The target was an acyl-CoA thioester hydrolase from Betaproteobacteria, possibly a single domain of the full protein. Its site centred on a short loop flanked by helices, with a strand to one side and another helix to the other. The binder was a nanobody, numbered here sequentially, like the target, rather than by an antibody scheme.

Target sequence: MPSVFTWNVRVYYEDTDAGGIVYHANYLKFFERARTEWLRATGIDHQALKQLHDAALVVKSISTDYHAPAKLDDTLKLTLSIEKLGRASIVFLQQAWCGDTLLNTARVKIGCVDAALRPRALPDALSNSLAASTRAN

Starting nanobody: EVQLVESGGGVVQPGGSLRLSCAASGSFSNVVNMAWYRQAPGKQRELVALILSDGTTDSADSVKGRFTISRVNAKDTVYLQMNSLRPEDTALYYCYMKTRRRNSINKYWGQGTLVTVSS

In silico complex, binder last:
Amino acid sequence: MPSVFTWNVRVYYEDTDAGGIVYHANYLKFFERARTEWLRATGIDHQALKQLHDAALVVKSISTDYHAPAKLDDTLKLTLSIEKLGRASIVFLQQAWCGDTLLNTARVKIGCVDAALRPRALPDALSNSLAASTRAN
Amino acid sequence: EVQLVESGGGVVQPGGSLRLSCAASGSFSNVVNMAWYRQAPGKQRELVALILSDGTTDSADSVKGRFTISRVNAKDTVYLQMNSLRPEDTALYYCYMKTRRRNSINKYWGQGTLVTVSS
Repeated sequence: MPSVFTWNVRVYYEDTDAGGIVYHANYLKFFERARTEWLRATGIDHQALKQLHDAALVVKSISTDYHAPAKLDDTLKLTLSIEKLGRASIVFLQQAWCGDTLLNTARVKIGCVDAALRPRALPDALSNSLAASTRAN
Repeated sequence: EVQLVESGGGVVQPGGSLRLSCAASGSFSNVVNMAWYRQAPGKQRELVALILSDGTTDSADSVKGRFTISRVNAKDTVYLQMNSLRPEDTALYYCYMKTRRRNSINKYWGQGTLVTVSS
């Protein structure tokens, strides 16, 4: 079974719209925070990628499905797993839950780029670490 | 309280070798990585090499092929084997450890050990 990373966020007033529910675009921000914390947990964070490889991870595409709303003060459990690992890309499956209720499902394709924003392979250390983590589950 | 204690620094001629060691002590768990950083006078601290909990290593291009980071199986000690040393490797070398506990990341630094490469 693939490894699942989790990150919790609390819905604050700034996250809601005039209707009192989380504005749909803010799920993308929540998912970004989860990806950042996931990368930190791999031991090769954004700074290490830049310092060691002059590399960065960029979003190439996002698709989302909205299933149910979230409200002010809800605690959301953000889940993240790797659906596909390519030489130069990662597809994440990300979901947001409130208790047992599924709120949002997203697939996020991430590409690796150099300083000139040209595509490049994932650095070997990151690719190998991610492949090992996926296999162990 | 977590402590990182470096040793092995010294003065060496160009082309020489040194091995730095870093012993971690105290109460900690869930080590994410350990690393060596260095800071030359007047320069920013830079990442030299890291080792992940699964044993994967990575290093800066400037030291690839010359420096090797390694760890003993007990996870409490990391080494930096520095070969073919150059004057530009002169710096204060710091041991670093990152741990994860639930939703928090903790970062620990040693006091540094000085490496001087001079002719």

All structures and binding outcomes here were predicted in silico, and none was measured. A script chose the replacements in the nanobody, and each candidate was built on and compared with the best design so far, called the incumbent.

At the start, the nanobody's CDR1 lay against the target's loop at Gly43. CDR2 reached target Ile44, Leu52, His53 and Ala125, while framework Leu47 rested on target Ala48, Gln51 and Leu52. CDR3 met target Arg40, Ala41 and Asp45 and extended to target Phe5 and Trp7.

Binding was first examined for p.Asn33Asp with p.Ser59Leu, and the prediction was a large loss. Asn33 in CDR1 had hydrogen-bonded to the backbone of target Gly43, whereas Ser59 in CDR2 only grazed target Leu52. Aspartate cannot donate a hydrogen bond as asparagine can, but the candidate had no reliable pose in which to trace the cause.

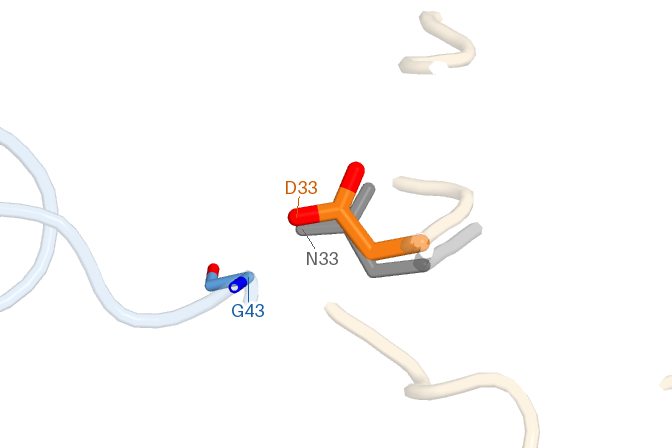
The p.Asn33Asp replacement beside target Gly43, with the old side chain gray, the new one orange and the target blue. The close-ups each come from a single predicted structure, whose polar contacts are dashed; the discussion ignores those that don't recur across predictions.

Together, p.Val32Ser and p.Asp58Val greatly weakened predicted binding, leaving no trustworthy pose. Val32 in CDR1 had brushed target Arg40 through Gly43. Asp58 in CDR2 had sat against target Leu52, His53 and Ala125 and hydrogen-bonded to the histidine, which a valine side chain cannot do.

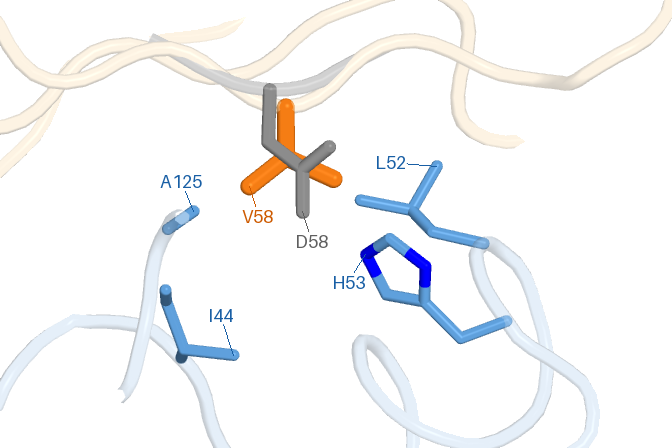
The p.Asp58Val replacement, overlaid on the incumbent's pose, with target Ile44, Leu52, His53 and Ala125.

With p.Asp54Asn, p.Thr56Ser and p.Lys98Arg, affinity was expected to stay about level. In CDR2, position 54 remained peripheral, and Ser56 met target Ala125 as threonine had. In CDR3, Arg98 kept lysine's salt bridge to target Asp45, but traded a backbone hydrogen bond with target Arg40 for packing near that residue's like charge. The incumbent stayed.

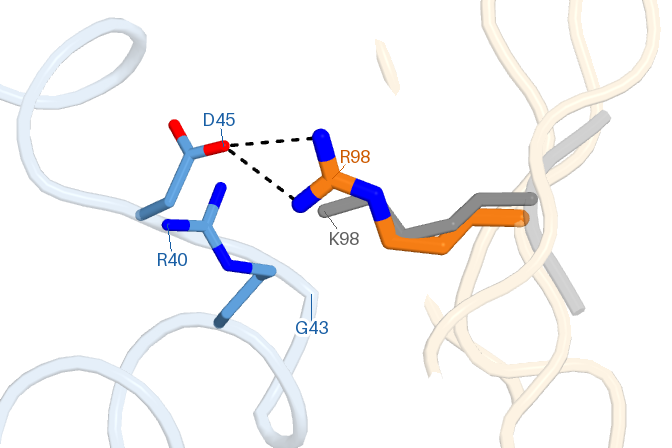
The p.Lys98Arg replacement with target Arg40, Gly43 and Asp45.

For p.Lys107Asp, the computed result was a gain. Lys107 in CDR3 had made no lasting contact, whereas aspartate formed a salt bridge with target Arg40. The nanobody's Arg100 and Asn103 also gained hydrogen bonds to the backbone of target Thr6 and Asn8, respectively. Pairing opposite charges probably helped settle CDR3, and this candidate became the incumbent.

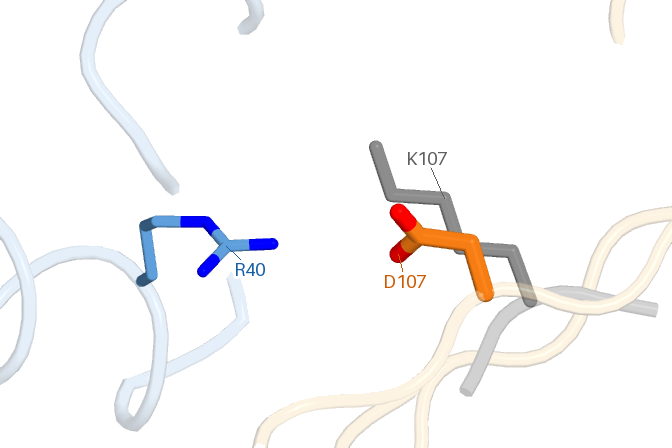
The p.Lys107Asp replacement with target Arg40.

The combination of p.Asn33Arg, p.Asp58Arg and p.Arg100Thr sharply weakened modelled binding. It changed the residues bonded to target Gly43, His53 and Thr6, respectively. Long, charged arginines may have fitted poorly where short side chains had sat, but without a dependable pose no single replacement could be blamed.

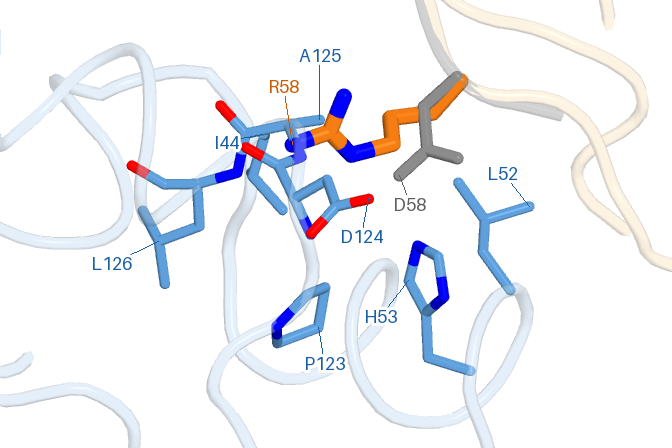
The p.Asp58Arg replacement, overlaid on the incumbent's pose, with nearby target residues including Leu52, His53 and Ala125.

Given p.Leu52Ser and p.Ile105Lys, affinity was predicted to fall steeply, and again no convincing pose emerged. The nanobody's Leu52 in CDR2 had covered target Gly43 and Ile44, and its Ile105 in CDR3 had lain against target Arg40 and Ala41. Both replacements made a hydrophobic contact polar, and lysine may also have been repelled by the arginine.

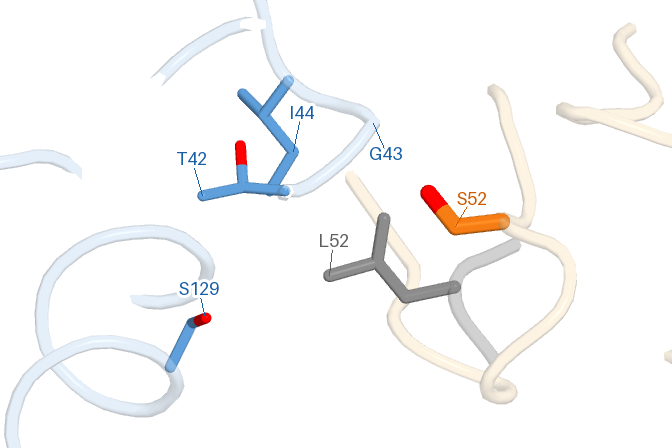
The p.Leu52Ser replacement with target Thr42, Gly43, Ile44 and Ser129.

When p.Arg100Asn, p.Ser104Asp and p.Asp107His were examined in CDR3, the prediction was a loss. Asn100 gave up arginine's contacts with target Phe5 and Thr6 and only skimmed target Ala41. Asp104 lost serine's faint touch on target Trp7. His107 lacked the salt bridge to target Arg40, a plausible contributor given the earlier gain from Asp107.

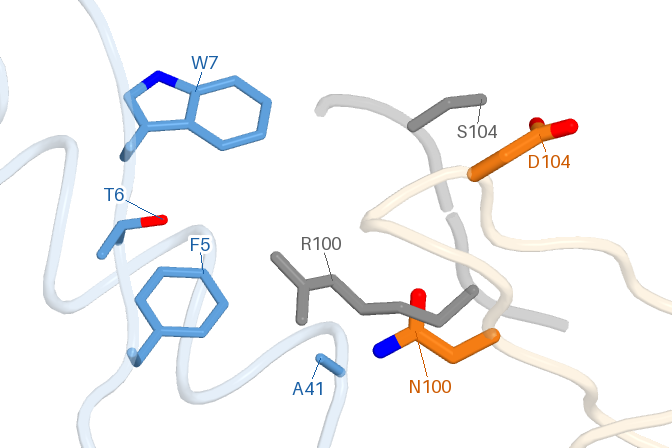
The p.Arg100Asn and p.Ser104Asp replacements with target Phe5, Thr6, Trp7 and Ala41.

Pairing p.Asn103Ile with p.Asp107Pro greatly reduced predicted binding. Asn103 had nestled against target Trp7 and Asn8 and bonded to the latter's backbone, while Asp107 had paired with target Arg40. Neither new residue held a contact, suggesting that CDR3 had lost polar anchors that nonpolar side chains could not supply.

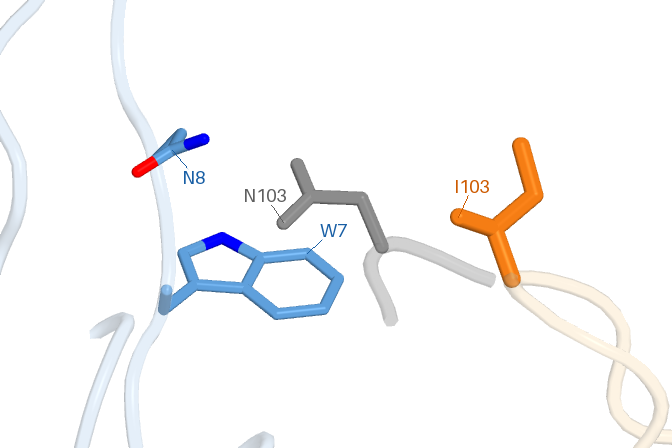
The p.Asn103Ile replacement with target Trp7 and Asn8.

With p.Thr56Ile and p.Lys98Arg, affinity was expected to rise. Threonine had reached only target Ala125, whereas the larger isoleucine also covered target Asn128 and Ser129. Arg98 kept the salt bridge to target Asp45, and both packed against target Arg40 and bonded to its backbone. Arginine had brought no net gain alongside Ser56 and Asn54, which hinted at a role for isoleucine, though neither replacement was isolated. Both were carried forward.

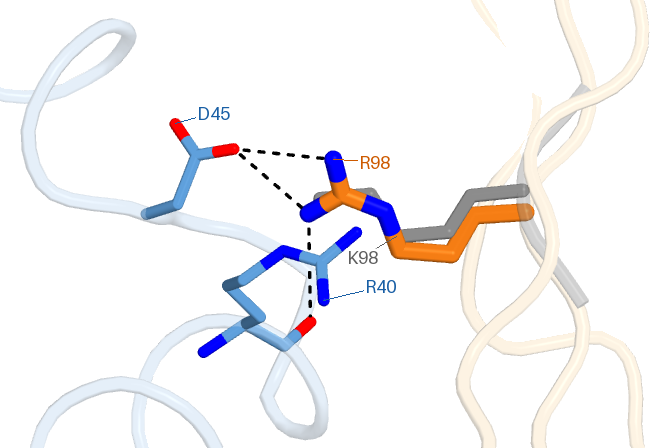
The p.Lys98Arg replacement with target Arg40 and Asp45.

Binding was next assessed for p.Arg98Asn with p.Ser104Phe, and the computed result was a large loss. The short, neutral Asn98 only grazed target Arg40 and no longer paired with target Asp45, while Phe104 found no partner. The nanobody's Asn103 also let go of target Asn8. A new salt bridge from its Arg100 to target Glu37 apparently could not compensate.

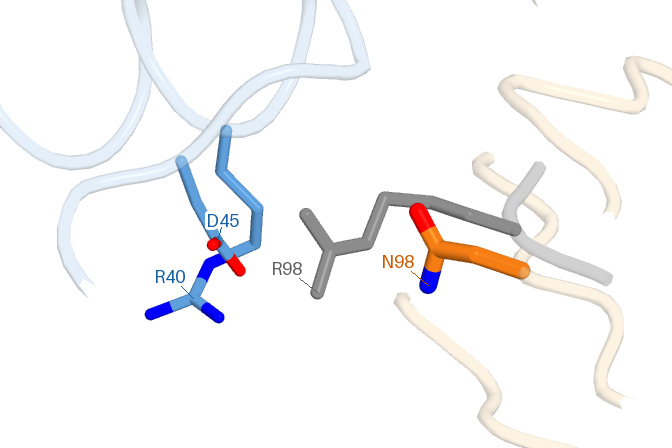
The p.Arg98Asn replacement with target Arg40 and Asp45.

The set p.Arg98Ile, p.Ser104Arg and p.Ile105Leu severely weakened modelled binding. Neither Ile98 nor Arg104 engaged the target, and Leu105 kept target Arg40 but lost isoleucine's contacts with target Trp7 and Ala41. The salt bridges from positions 98 and 107 both disappeared, suggesting that these CDR3 contacts depended on one another.

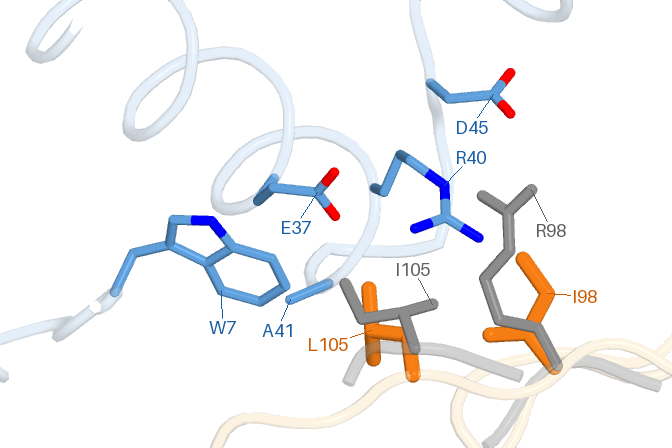
The p.Ile105Leu and p.Arg98Ile replacements with target Trp7, Glu37, Arg40, Ala41 and Asp45.

Given p.Asn33Val, p.Arg100Ala and p.Asn106Asp, affinity was predicted to increase. Val33 still lay against target Gly43, without asparagine's hydrogen bond. Ala100 rested on target Ala41 where arginine had reached target Phe5, and position 106 in CDR3 remained out of contact. Meanwhile, the nanobody's Val32 settled onto target Gly43, and its Arg98 gained backbone hydrogen bonds to target Gly43 and Ile44. A closer fit around the loop may explain the gain, and all three replacements entered the incumbent.

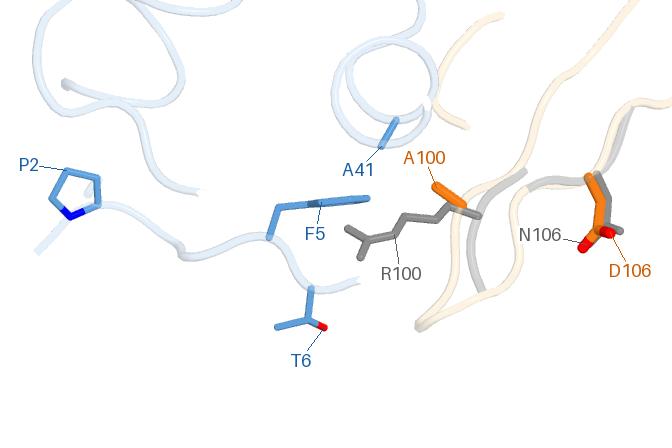
The p.Arg100Ala and p.Asn106Asp replacements with target Pro2, Phe5, Thr6 and Ala41.

For p.Val32Glu alone, the prediction was a large loss. Valine had fitted against target Ala41 and Gly43, which glutamate scarcely reached. This patch offered no charged side chain to pair with a carboxylate and seemed to suit a compact hydrophobic residue.

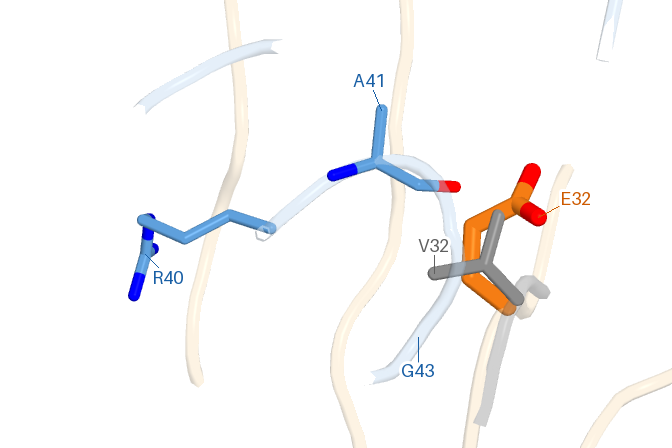
The p.Val32Glu replacement with target Arg40, Ala41 and Gly43.

Combining p.Val32Ser with p.Ser59Ile weakened predicted binding. Serine reduced valine's packing to glancing contacts along target Arg40 through Gly43, while Ile59 stayed as marginal to target Leu52 as serine had been. Position 32 was the likelier cause, consistent with the glutamate result.

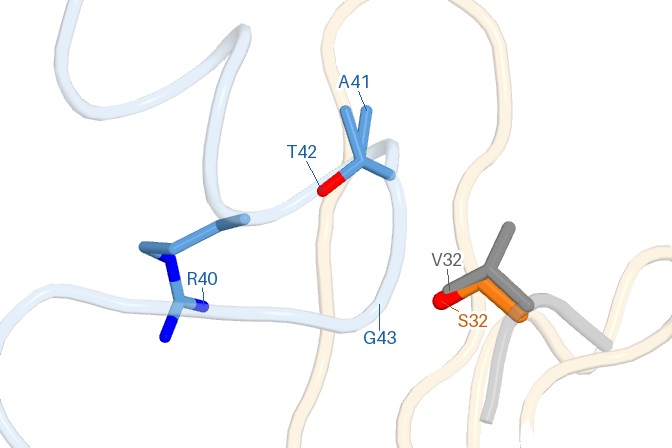
The p.Val32Ser replacement with target Arg40, Ala41, Thr42 and Gly43.

With p.Arg101Glu, affinity was expected to remain about the same. Neither side chain at this CDR3 position held on to the target, which probably explained why reversing the charge mattered so little. The incumbent was retained.

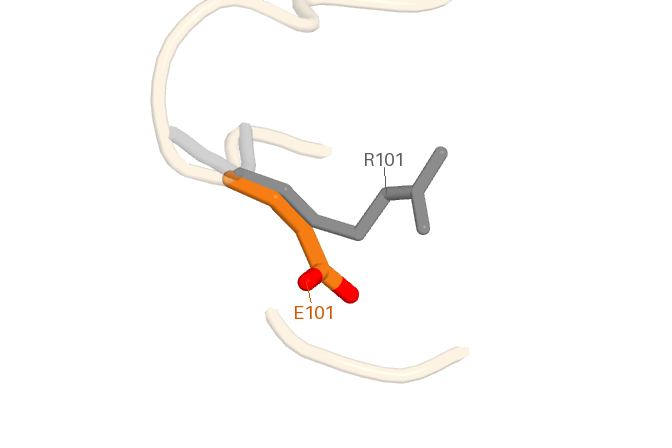
The p.Arg101Glu replacement, with no target residue near enough to be drawn.

Binding was examined for p.Leu52Ile, p.Arg98Gly and p.Ala100Arg, and the computed result was a large loss. Ile52 preserved leucine's contacts with target Gly43 and Ile44, and Arg100 returned from target Ala41 to Phe5. Gly98, however, lost the salt bridge to target Asp45 and all of arginine's backbone hydrogen bonds, making it the chief suspect. The nanobody's Val32 also came away from target Ala41 and Gly43.

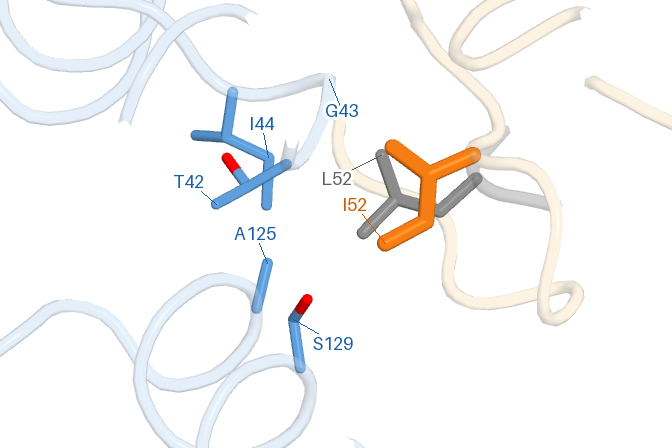
The p.Leu52Ile replacement with target Thr42, Gly43, Ile44, Ala125 and Ser129.

The best design overall carried p.Asn33Val, p.Thr56Ile, p.Lys98Arg, p.Arg100Ala, p.Asn106Asp and p.Lys107Asp. It was predicted to bind far better than the starting nanobody, with a confidently modelled interface.

Final nanobody: EVQLVESGGGVVQPGGSLRLSCAASGSFSNVVVMAWYRQAPGKQRELVALILSDGITDSADSVKGRFTISRVNAKDTVYLQMNSLRPEDTALYYCYMRTARRNSIDDYWGQGTLVTVSS

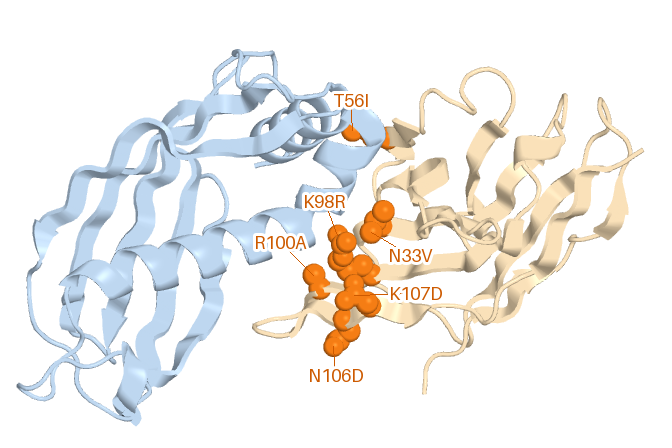
The whole final complex, with the target pale blue, the nanobody pale orange and the side chains that differ from the start as orange spheres.

Against this target, the predictions favored a pair of complementary charges in CDR3: a long, basic residue at 98 to reach target Asp45 and the neighbouring backbone, and aspartate at 107 facing target Arg40. Around them, they favored hydrophobic packing, with valines at 32 and 33, leucine at 52 and alanine at 100 over target Ala41, Gly43 and Ile44. Isoleucine suited position 105, beside target Trp7 and Arg40, and position 56, along the target's Ala125 helix. Asp58 and Asn103 appeared worth keeping for their hydrogen bonds to target His53 and Asn8, while position 101 tolerated either charge.

The predictions disfavored polar or charged residues at 32, 52 and 105, and the removal of the charge at 98 or 107. Of these preferences, only those at 32, 101 and 107 rested on single replacements; the rest were inferred from combinations.